# A nanobody against a Diversispora ACB domain

The target was an acyl-CoA-binding (ACB) domain-containing protein from the fungus Diversispora.

Target sequence: MAQDLFKQAGDNFTALVSSANVSNEDQLKAYGWYKQATVGDASSTRPTGLFSKETAKWDAWFERKGKSQDEAKQEYINWVNELRVKYA

Starting nanobody: QVQLVESGGGLVQPGGSLRLSCAASGFTFRKYIMNWYRQVPGQGLEWVTSITSGGSTYYADSVKGRFTVSRDNPKSTVSLQMNSLKPEDTGVYYCMAEGLWDDDDEHWGQGTQVTVSS

Backbone model:
């Protein structure tokens, strides 16, 4: 049930990104919720050194630290639904 | 064909300013992270600054407070305002566009020379 909605949200996000100009920030927020939902908390060690897309991805994930995986699944679903309206 | 063309380089005295520009064509500019790198004499390629498609900016410690990156998505350009220039800023400055997820999705300009000297 919740897993079915979460899987559907992932498919919807992939379709949206392929058809619309979704901003980096909106995509990173989706990524952060997805990683928190599927893996749990990001490591406490930020990728060191220069800016890279890997540091941006880690930052988005780390921002959701402490949220349960179930909470993160729901937030991911909600965010993808918001994006589908925003980029409609 | 994807192209990135830098301009605005030149010779400037220490303490001076320059504004670099990078004009992009051949790809969907607003989907890309835009970067400035520089090749400093006697050193390798050095990251300078990045700007995401939504406008978030990131700077190397050596340029914070002196350089400002900006982008104009409708015009497909990224700019670098360089103030309080030092001899250590001398180098060839490259514009680079990269996709957020695809490591093979990188495009580089040919570079523009910046020389800071008396």
């Amino acid at each position: 049930m919740a897993q079915d909605l979460f899987k559907q949200a992932g498919d919807n996000f992939t379709a949206l990104v392929s058809s619309a100009n979704v901003s980096n920030e909106d995509q990173l927020k989706a990524y952060g919720w997805y990683k928190q939902a599927t893996v749990g908390d990001a490591s406490s060690t930020r990728p060191t050194g220069l800016f890279s897309k890997e540091t941006a991805k880690w930052d988005a994930w780390f921002e959701r630290k402490g949220k349960s995986q179930d909470e993160a699944k729901q937030e991911y679903i909600n965010w993808v639904n918001e994006l589908r309206v925003k980029y409609a | 064909q994807v192209q990135l063309v830098e301009s605005g380089g030149g010779l400037v005295q220490p303490g001076g300013s320059l504004r670099l520009s990078c004009a992009a064509s051949g790809f969907t500019f607003r989907k890309y992270i835009m970067n400035w790198y520089r090749q400093v004499p006697g050193q390798g390629l050095e990251w300078v600054t990045s700007i995401t498609s939504g406008g978030s900016t990131y700077y190397a410690d050596s340029v914070k407070g002196r350089f400002t990156v900006s982008r104009d998505n409708p015009k497909s350009t990224v700019s670098l305002q360089m103030n309080s220039l030092k001899p250590e800023d001398t180098g060839v400055y490259y514009c680079m566009a990269e996709g957020l997820w695809d490591d093979d999705d990188e495009h580089w300009g040919q570079g523009t020379q910046v020389t800071v000297s008396s």

With each chain numbered sequentially, the target's site comprised helical residues Asn24, Glu25, Gln27, Leu28, Tyr31, Lys53, Glu54 and Lys57, and loop residues Asn21, Ser23, Leu50 and Phe51. All structures and outcomes were computed rather than measured, with each change judged by how a structure prediction model rated the interface. Every variant was compared with the working design, the best so far, and all changes were in the nanobody's binding loops, the CDRs.

1. G54Y, in CDR2, lowered predicted affinity. The glycine backbone had hydrogen-bonded to target Glu25, but the tyrosine variant could not be placed reliably. Glycine permits tight turns and close approaches that a side chain may obstruct.

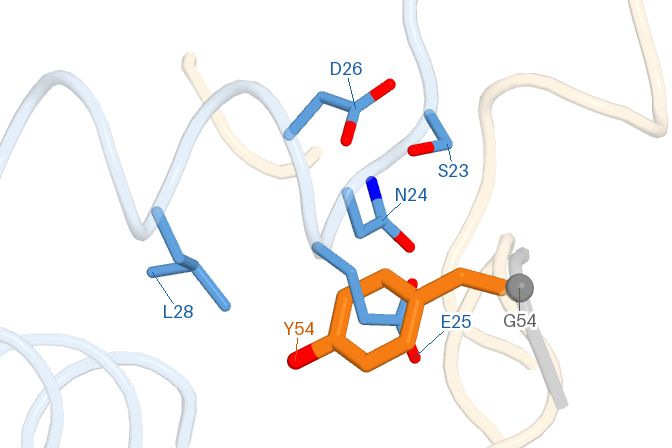
G54Y overlaid on the earlier pose near target Ser23, Asn24 and Glu25, with the old side chain gray, the new one orange and target residues blue. Throughout, dashed lines are the polar contacts of just the one model drawn; some don't hold up in repeat predictions, and the text doesn't count them.

2. E98M, in CDR3, raised predicted affinity and entered the working design. Glutamate had only grazed target Lys53, whereas methionine packed against it, plausibly because a flexible nonpolar chain suits the hydrocarbon stem of lysine. Nanobody Ile33 also gained contact with target Phe51, and Lys31 bonded to the backbone of target Val17, although Gly99 lost its backbone bond to Lys53.

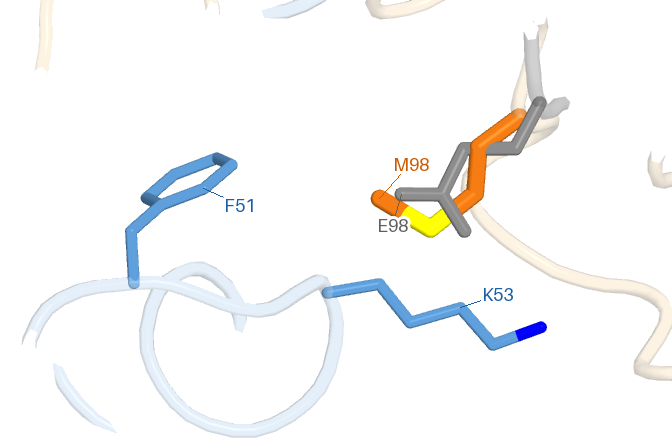
E98M with target Phe51 and Lys53.

3. W101F, in CDR3, was disfavored by the calculation. Both rings packed against target Gln27, Tyr31 and Lys57, but phenylalanine lacks the ring NH with which tryptophan could hydrogen-bond to Gln27. The lost bond and smaller surface probably outweighed the contacts gained by nanobody Ser53 and Gly99.

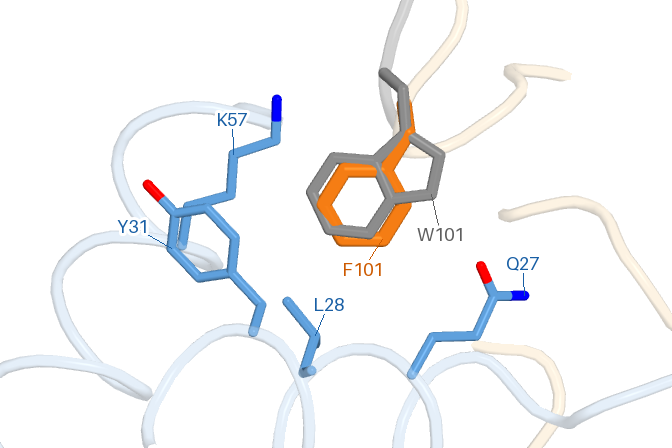
W101F with target Gln27, Leu28, Tyr31 and Lys57.

4. With S53A, in CDR2, predicted affinity fell sharply. Serine had hydrogen-bonded to both the backbone and side chain of target Asn24, and the alanine variant had no dependable pose. Since alanine differs only by the missing hydroxyl, that group appeared central to holding the loop against Asn24.

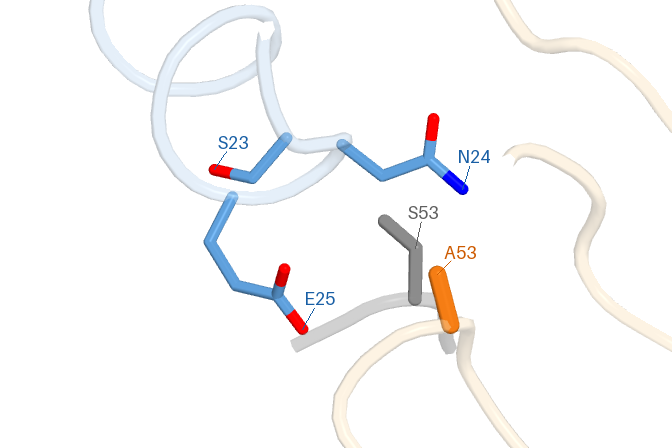
S53A with target Ser23, Asn24 and Glu25.

5. The calculation strongly disfavored Y32D, in CDR1, and left the binding mode uncertain. Tyrosine had scarcely touched target Asn24, so direct contacts did not explain the loss. Its ring may have supported the nanobody's own loops in a way a small charged group could not.

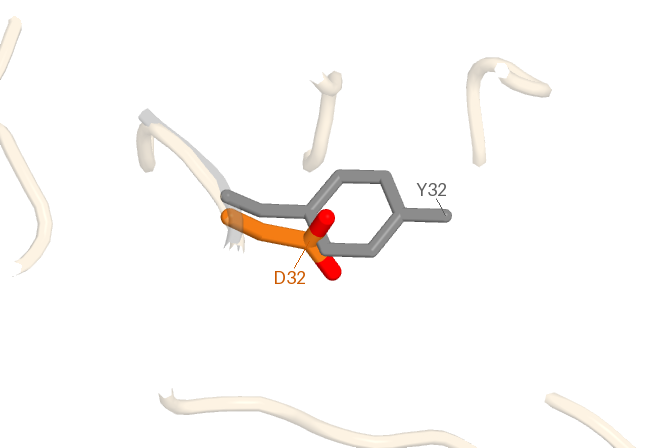
Y32D, with no target residue near enough to draw.

6. Predicted affinity was much lower for W101Q, in CDR3. Tryptophan's contacts with target Gln27, Tyr31 and Lys57 gave way to an unresolved pose. Glutamine can donate a hydrogen bond but has no ring; since phenylalanine had cost less, a broad aromatic face seemed the greater need, ideally with a donor as well.

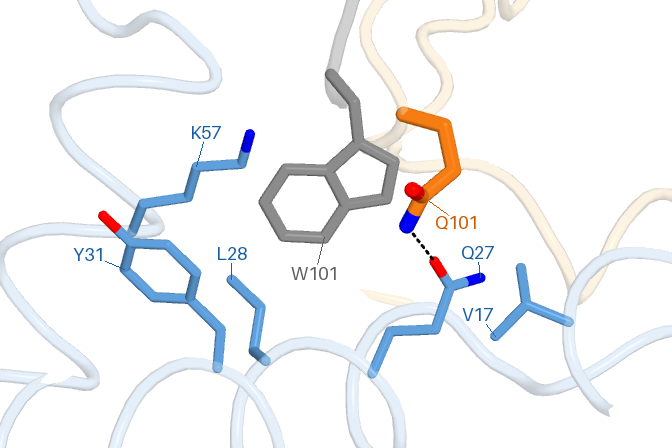
W101Q with target Gln27, Tyr31 and Lys57.

7. K31W, in CDR1, caused a large fall in predicted affinity. Lysine had packed against target Asn21 and bonded to the Val17 backbone, while its own backbone bonded to Asn24. The variant could not be positioned with confidence. A wide, rigid ring may have fitted this polar edge less well than a slender, flexible cation.

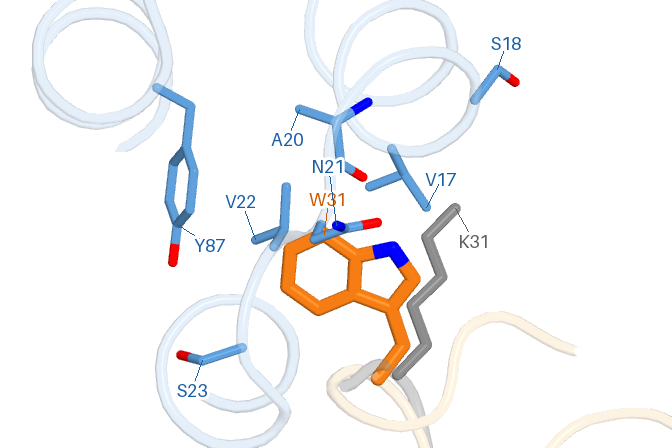
K31W overlaid on the earlier pose near target Val17, Asn21 and Ser23.

8. I33V, also in CDR1, was heavily disfavored by the calculation. Isoleucine had rested against target Phe51, and with valine no trustworthy pose emerged. Removing just one methyl group may have left a gap, suggesting a closely fitted nonpolar contact.

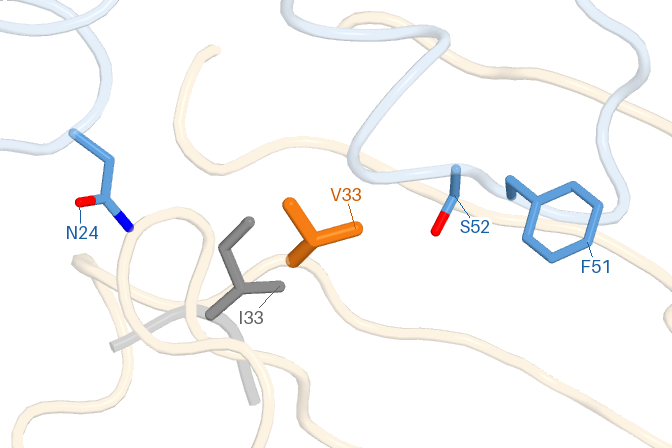
I33V with target Asn24 and Phe51.

9. For S53H, in CDR2, predicted affinity dropped steeply, and the complex was poorly defined. Histidine can form hydrogen bonds, but its ring was probably too large to reproduce those between serine and target Asn24. Together with the alanine result, this suggested a need for both small size and a hydroxyl.

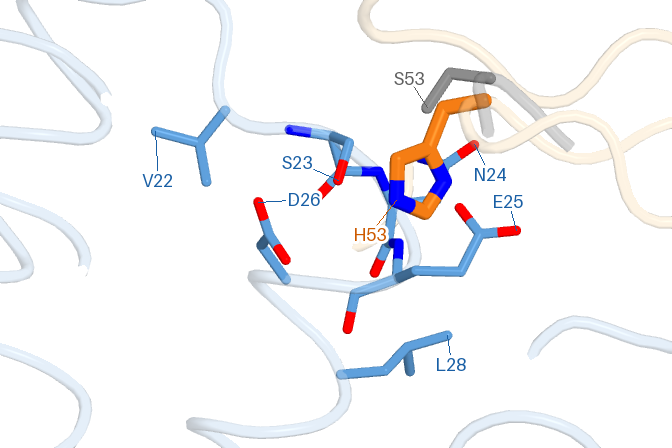
S53H overlaid on the earlier pose near target Ser23, Asn24 and Glu25.

10. G99D, in CDR3, was favored by the calculation and joined E98M in the working design. Glycine had by now been only brushing target Lys53, whereas aspartate bonded to it through its backbone. Nanobody Leu100 gained packing against Lys53 and a backbone bond to Lys57, while the bonds from Lys31 to target Val17 and from Asp102 to Lys53 disappeared. Aspartate formed no salt bridge with the target, so it may have acted by shaping the loop.

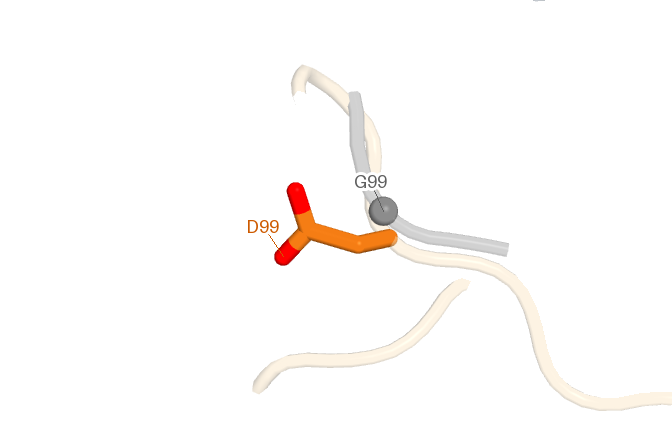
G99D, with no target residue within drawing range.

11. D99Q, at the same CDR3 position, sharply reduced predicted affinity. No reliable pose remained in which to look for the backbone bond to target Lys53. Glutamine has the same backbone groups as aspartate, so the shorter side chain or its charge presumably mattered, though the contacts did not show how.

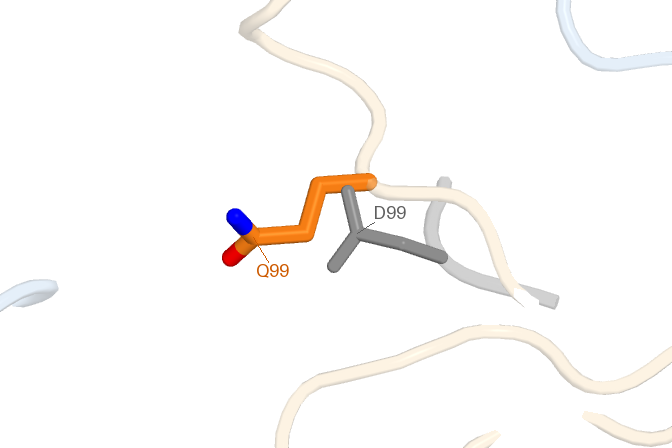
D99Q, with no target residue close enough to show.

12. With T52L, in CDR2, predicted affinity rose greatly, and the change was carried forward. Threonine had packed against target Asn24 and hydrogen-bonded to Glu25. Leucine gave up that bond but packed against both residues and reached Phe51. Nanobody Gly55 added a backbone bond to Glu25 and Ser56 packed against it, while Leu100 lost contact with Lys53. The larger nonpolar side chain probably filled the space better, leaving its neighbors to satisfy the glutamate.

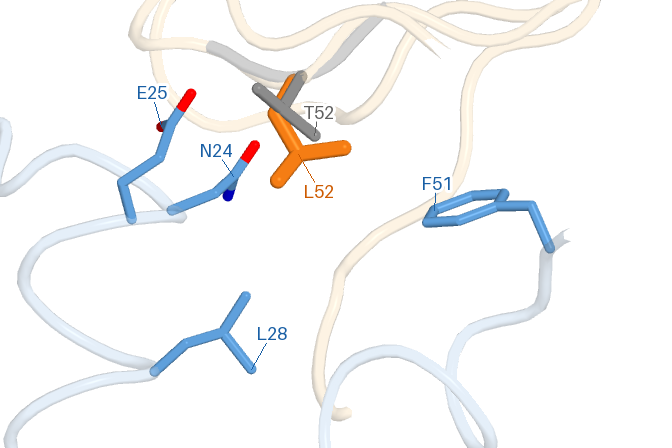
T52L with target Asn24, Glu25, Leu28 and Phe51.

13. G54E, in CDR2, gave much lower predicted affinity. Glutamate kept the backbone bond to target Glu25, packed against Ser23 and Glu25, hydrogen-bonded to Ser23 and formed a salt bridge with Lys86. However, its charge lay close to the acidic Glu25 and Asp26, and nanobody Leu100 lost its Asn24 packing and Lys57 bond. Repulsion likely contributed, but neutral tyrosine had also been disfavored, suggesting that this turn accommodated side chains poorly.

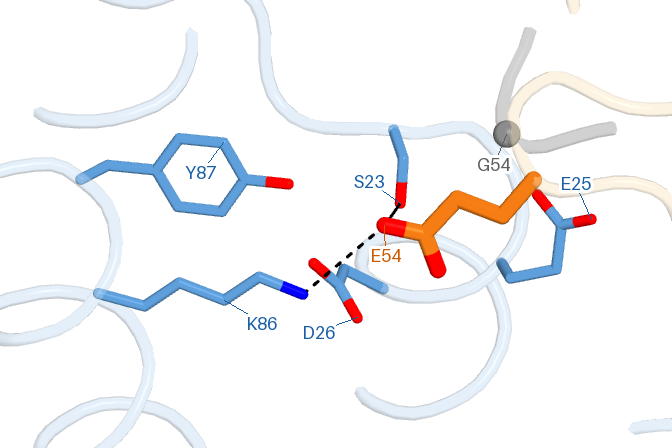
G54E with target Ser23, Glu25, Asp26 and Lys86.

14. Predicted affinity fell a long way with L100S, in CDR3. Leucine had packed against target Asn24, Leu28 and Lys57, with a backbone bond to Lys57; the serine variant had no convincing pose. A small polar side chain presumably could not cover Leu28 and the nonpolar parts of its neighbors.

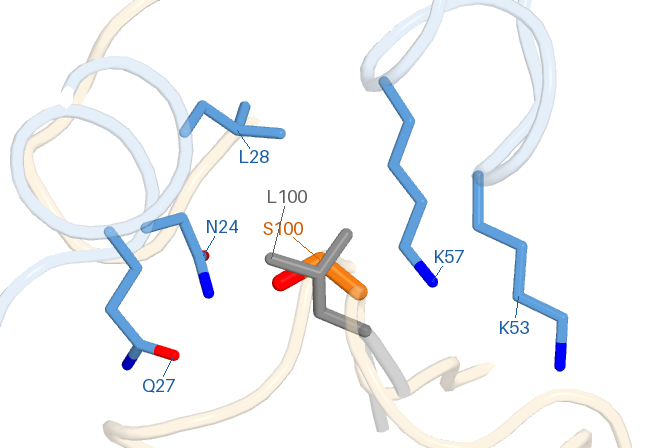
L100S with target Asn24, Leu28 and Lys57.

15. D102R, in CDR3, left predicted affinity essentially unchanged and was not kept. Aspartate had made only marginal contact with target Lys53. Arginine bonded to that residue through its backbone, while nanobody Leu100 lost its packing against Lys57. Tolerance of a charge reversal suggested that this side chain faced solvent.

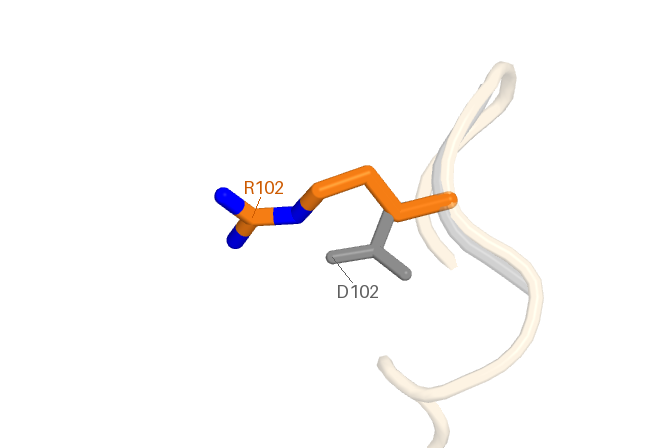
D102R, with no target residue near enough to appear.

16. The calculation disfavored I33M, in CDR1, by a wide margin. Methionine still packed against target Phe51, and nanobody Ser53 gained packing against Asn24, but Leu52 lost contact with Phe51 and Leu100 its packing against Lys57. As with valine, nonpolar character alone was insufficient; isoleucine's particular size and branching may have kept the adjoining loops in place.

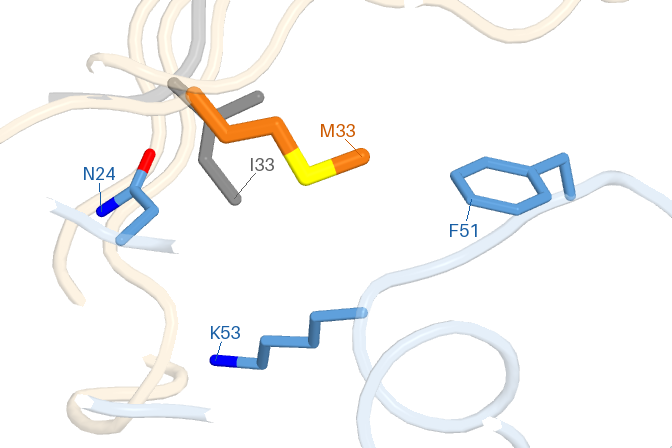
I33M with target Asn24, Phe51 and Lys53.

17. K31R, in CDR1, made no appreciable difference to predicted affinity, and the working design retained lysine. Arginine preserved the backbone bond to target Asn24 and added packing and a hydrogen bond with Asn21. These probably counted for little at an exposed edge, which accepted either flexible cation but not tryptophan.

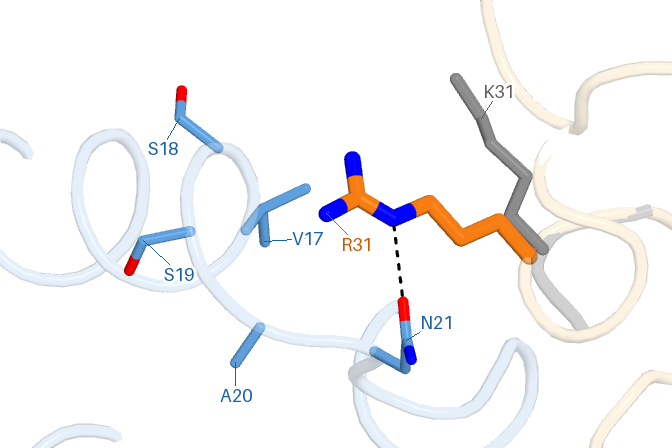
K31R with target Val17, Ala20 and Asn21.

The best design overall was T52L/E98M/G99D. It had a confidently modelled interface and much higher predicted affinity than the starting nanobody.

Final nanobody: QVQLVESGGGLVQPGGSLRLSCAASGFTFRKYIMNWYRQVPGQGLEWVTSILSGGSTYYADSVKGRFTVSRDNPKSTVSLQMNSLKPEDTGVYYCMAMDLWDDDDEHWGQGTQVTVSS

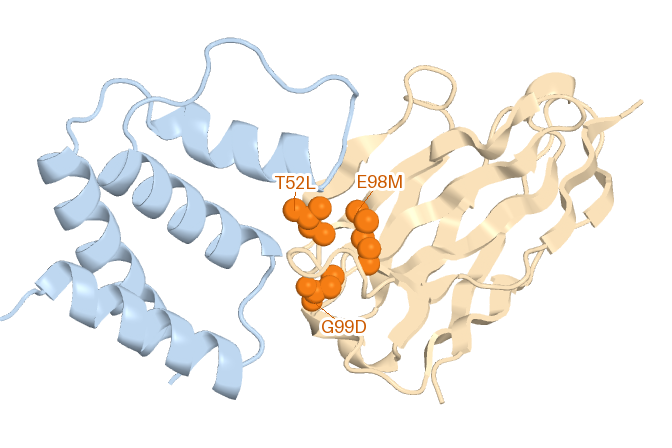
The final complex, with the target pale blue, the nanobody pale orange and the side chains of T52L/E98M/G99D as orange spheres.

For this target, the predictions favored closely fitted nonpolar packing beside a network of hydrogen bonds. Target Phe51 was covered by nanobody Ile33 and Leu52, together with the untested Trp47, Ser50 and Tyr58. Target Asn24 and Glu25 were best met by a compact CDR2, with a small hydroxyl side chain at 53, glycine at 54 and backbone donors directed toward the glutamate. In CDR3, the preferred residues were methionine at 98 against target Lys53, aspartate at 99, leucine at 100 over Leu28, and tryptophan at 101, offering an aromatic face to Tyr31 and Lys57 and a hydrogen bond to Gln27. Nanobody position 31 accepted lysine or arginine, and 102 either charge.

The calculations argued against bulk at nanobody positions 31, 53 and 54, an acid beside target Glu25 and Asp26, smaller side chains at 32, 100 and 101, glutamine at 99, and even conservative replacements of Ile33 or Ser53. Extra contacts alone did not ensure higher predicted affinity; the largest gain came from a leucine that gave up a hydrogen bond and packed more widely.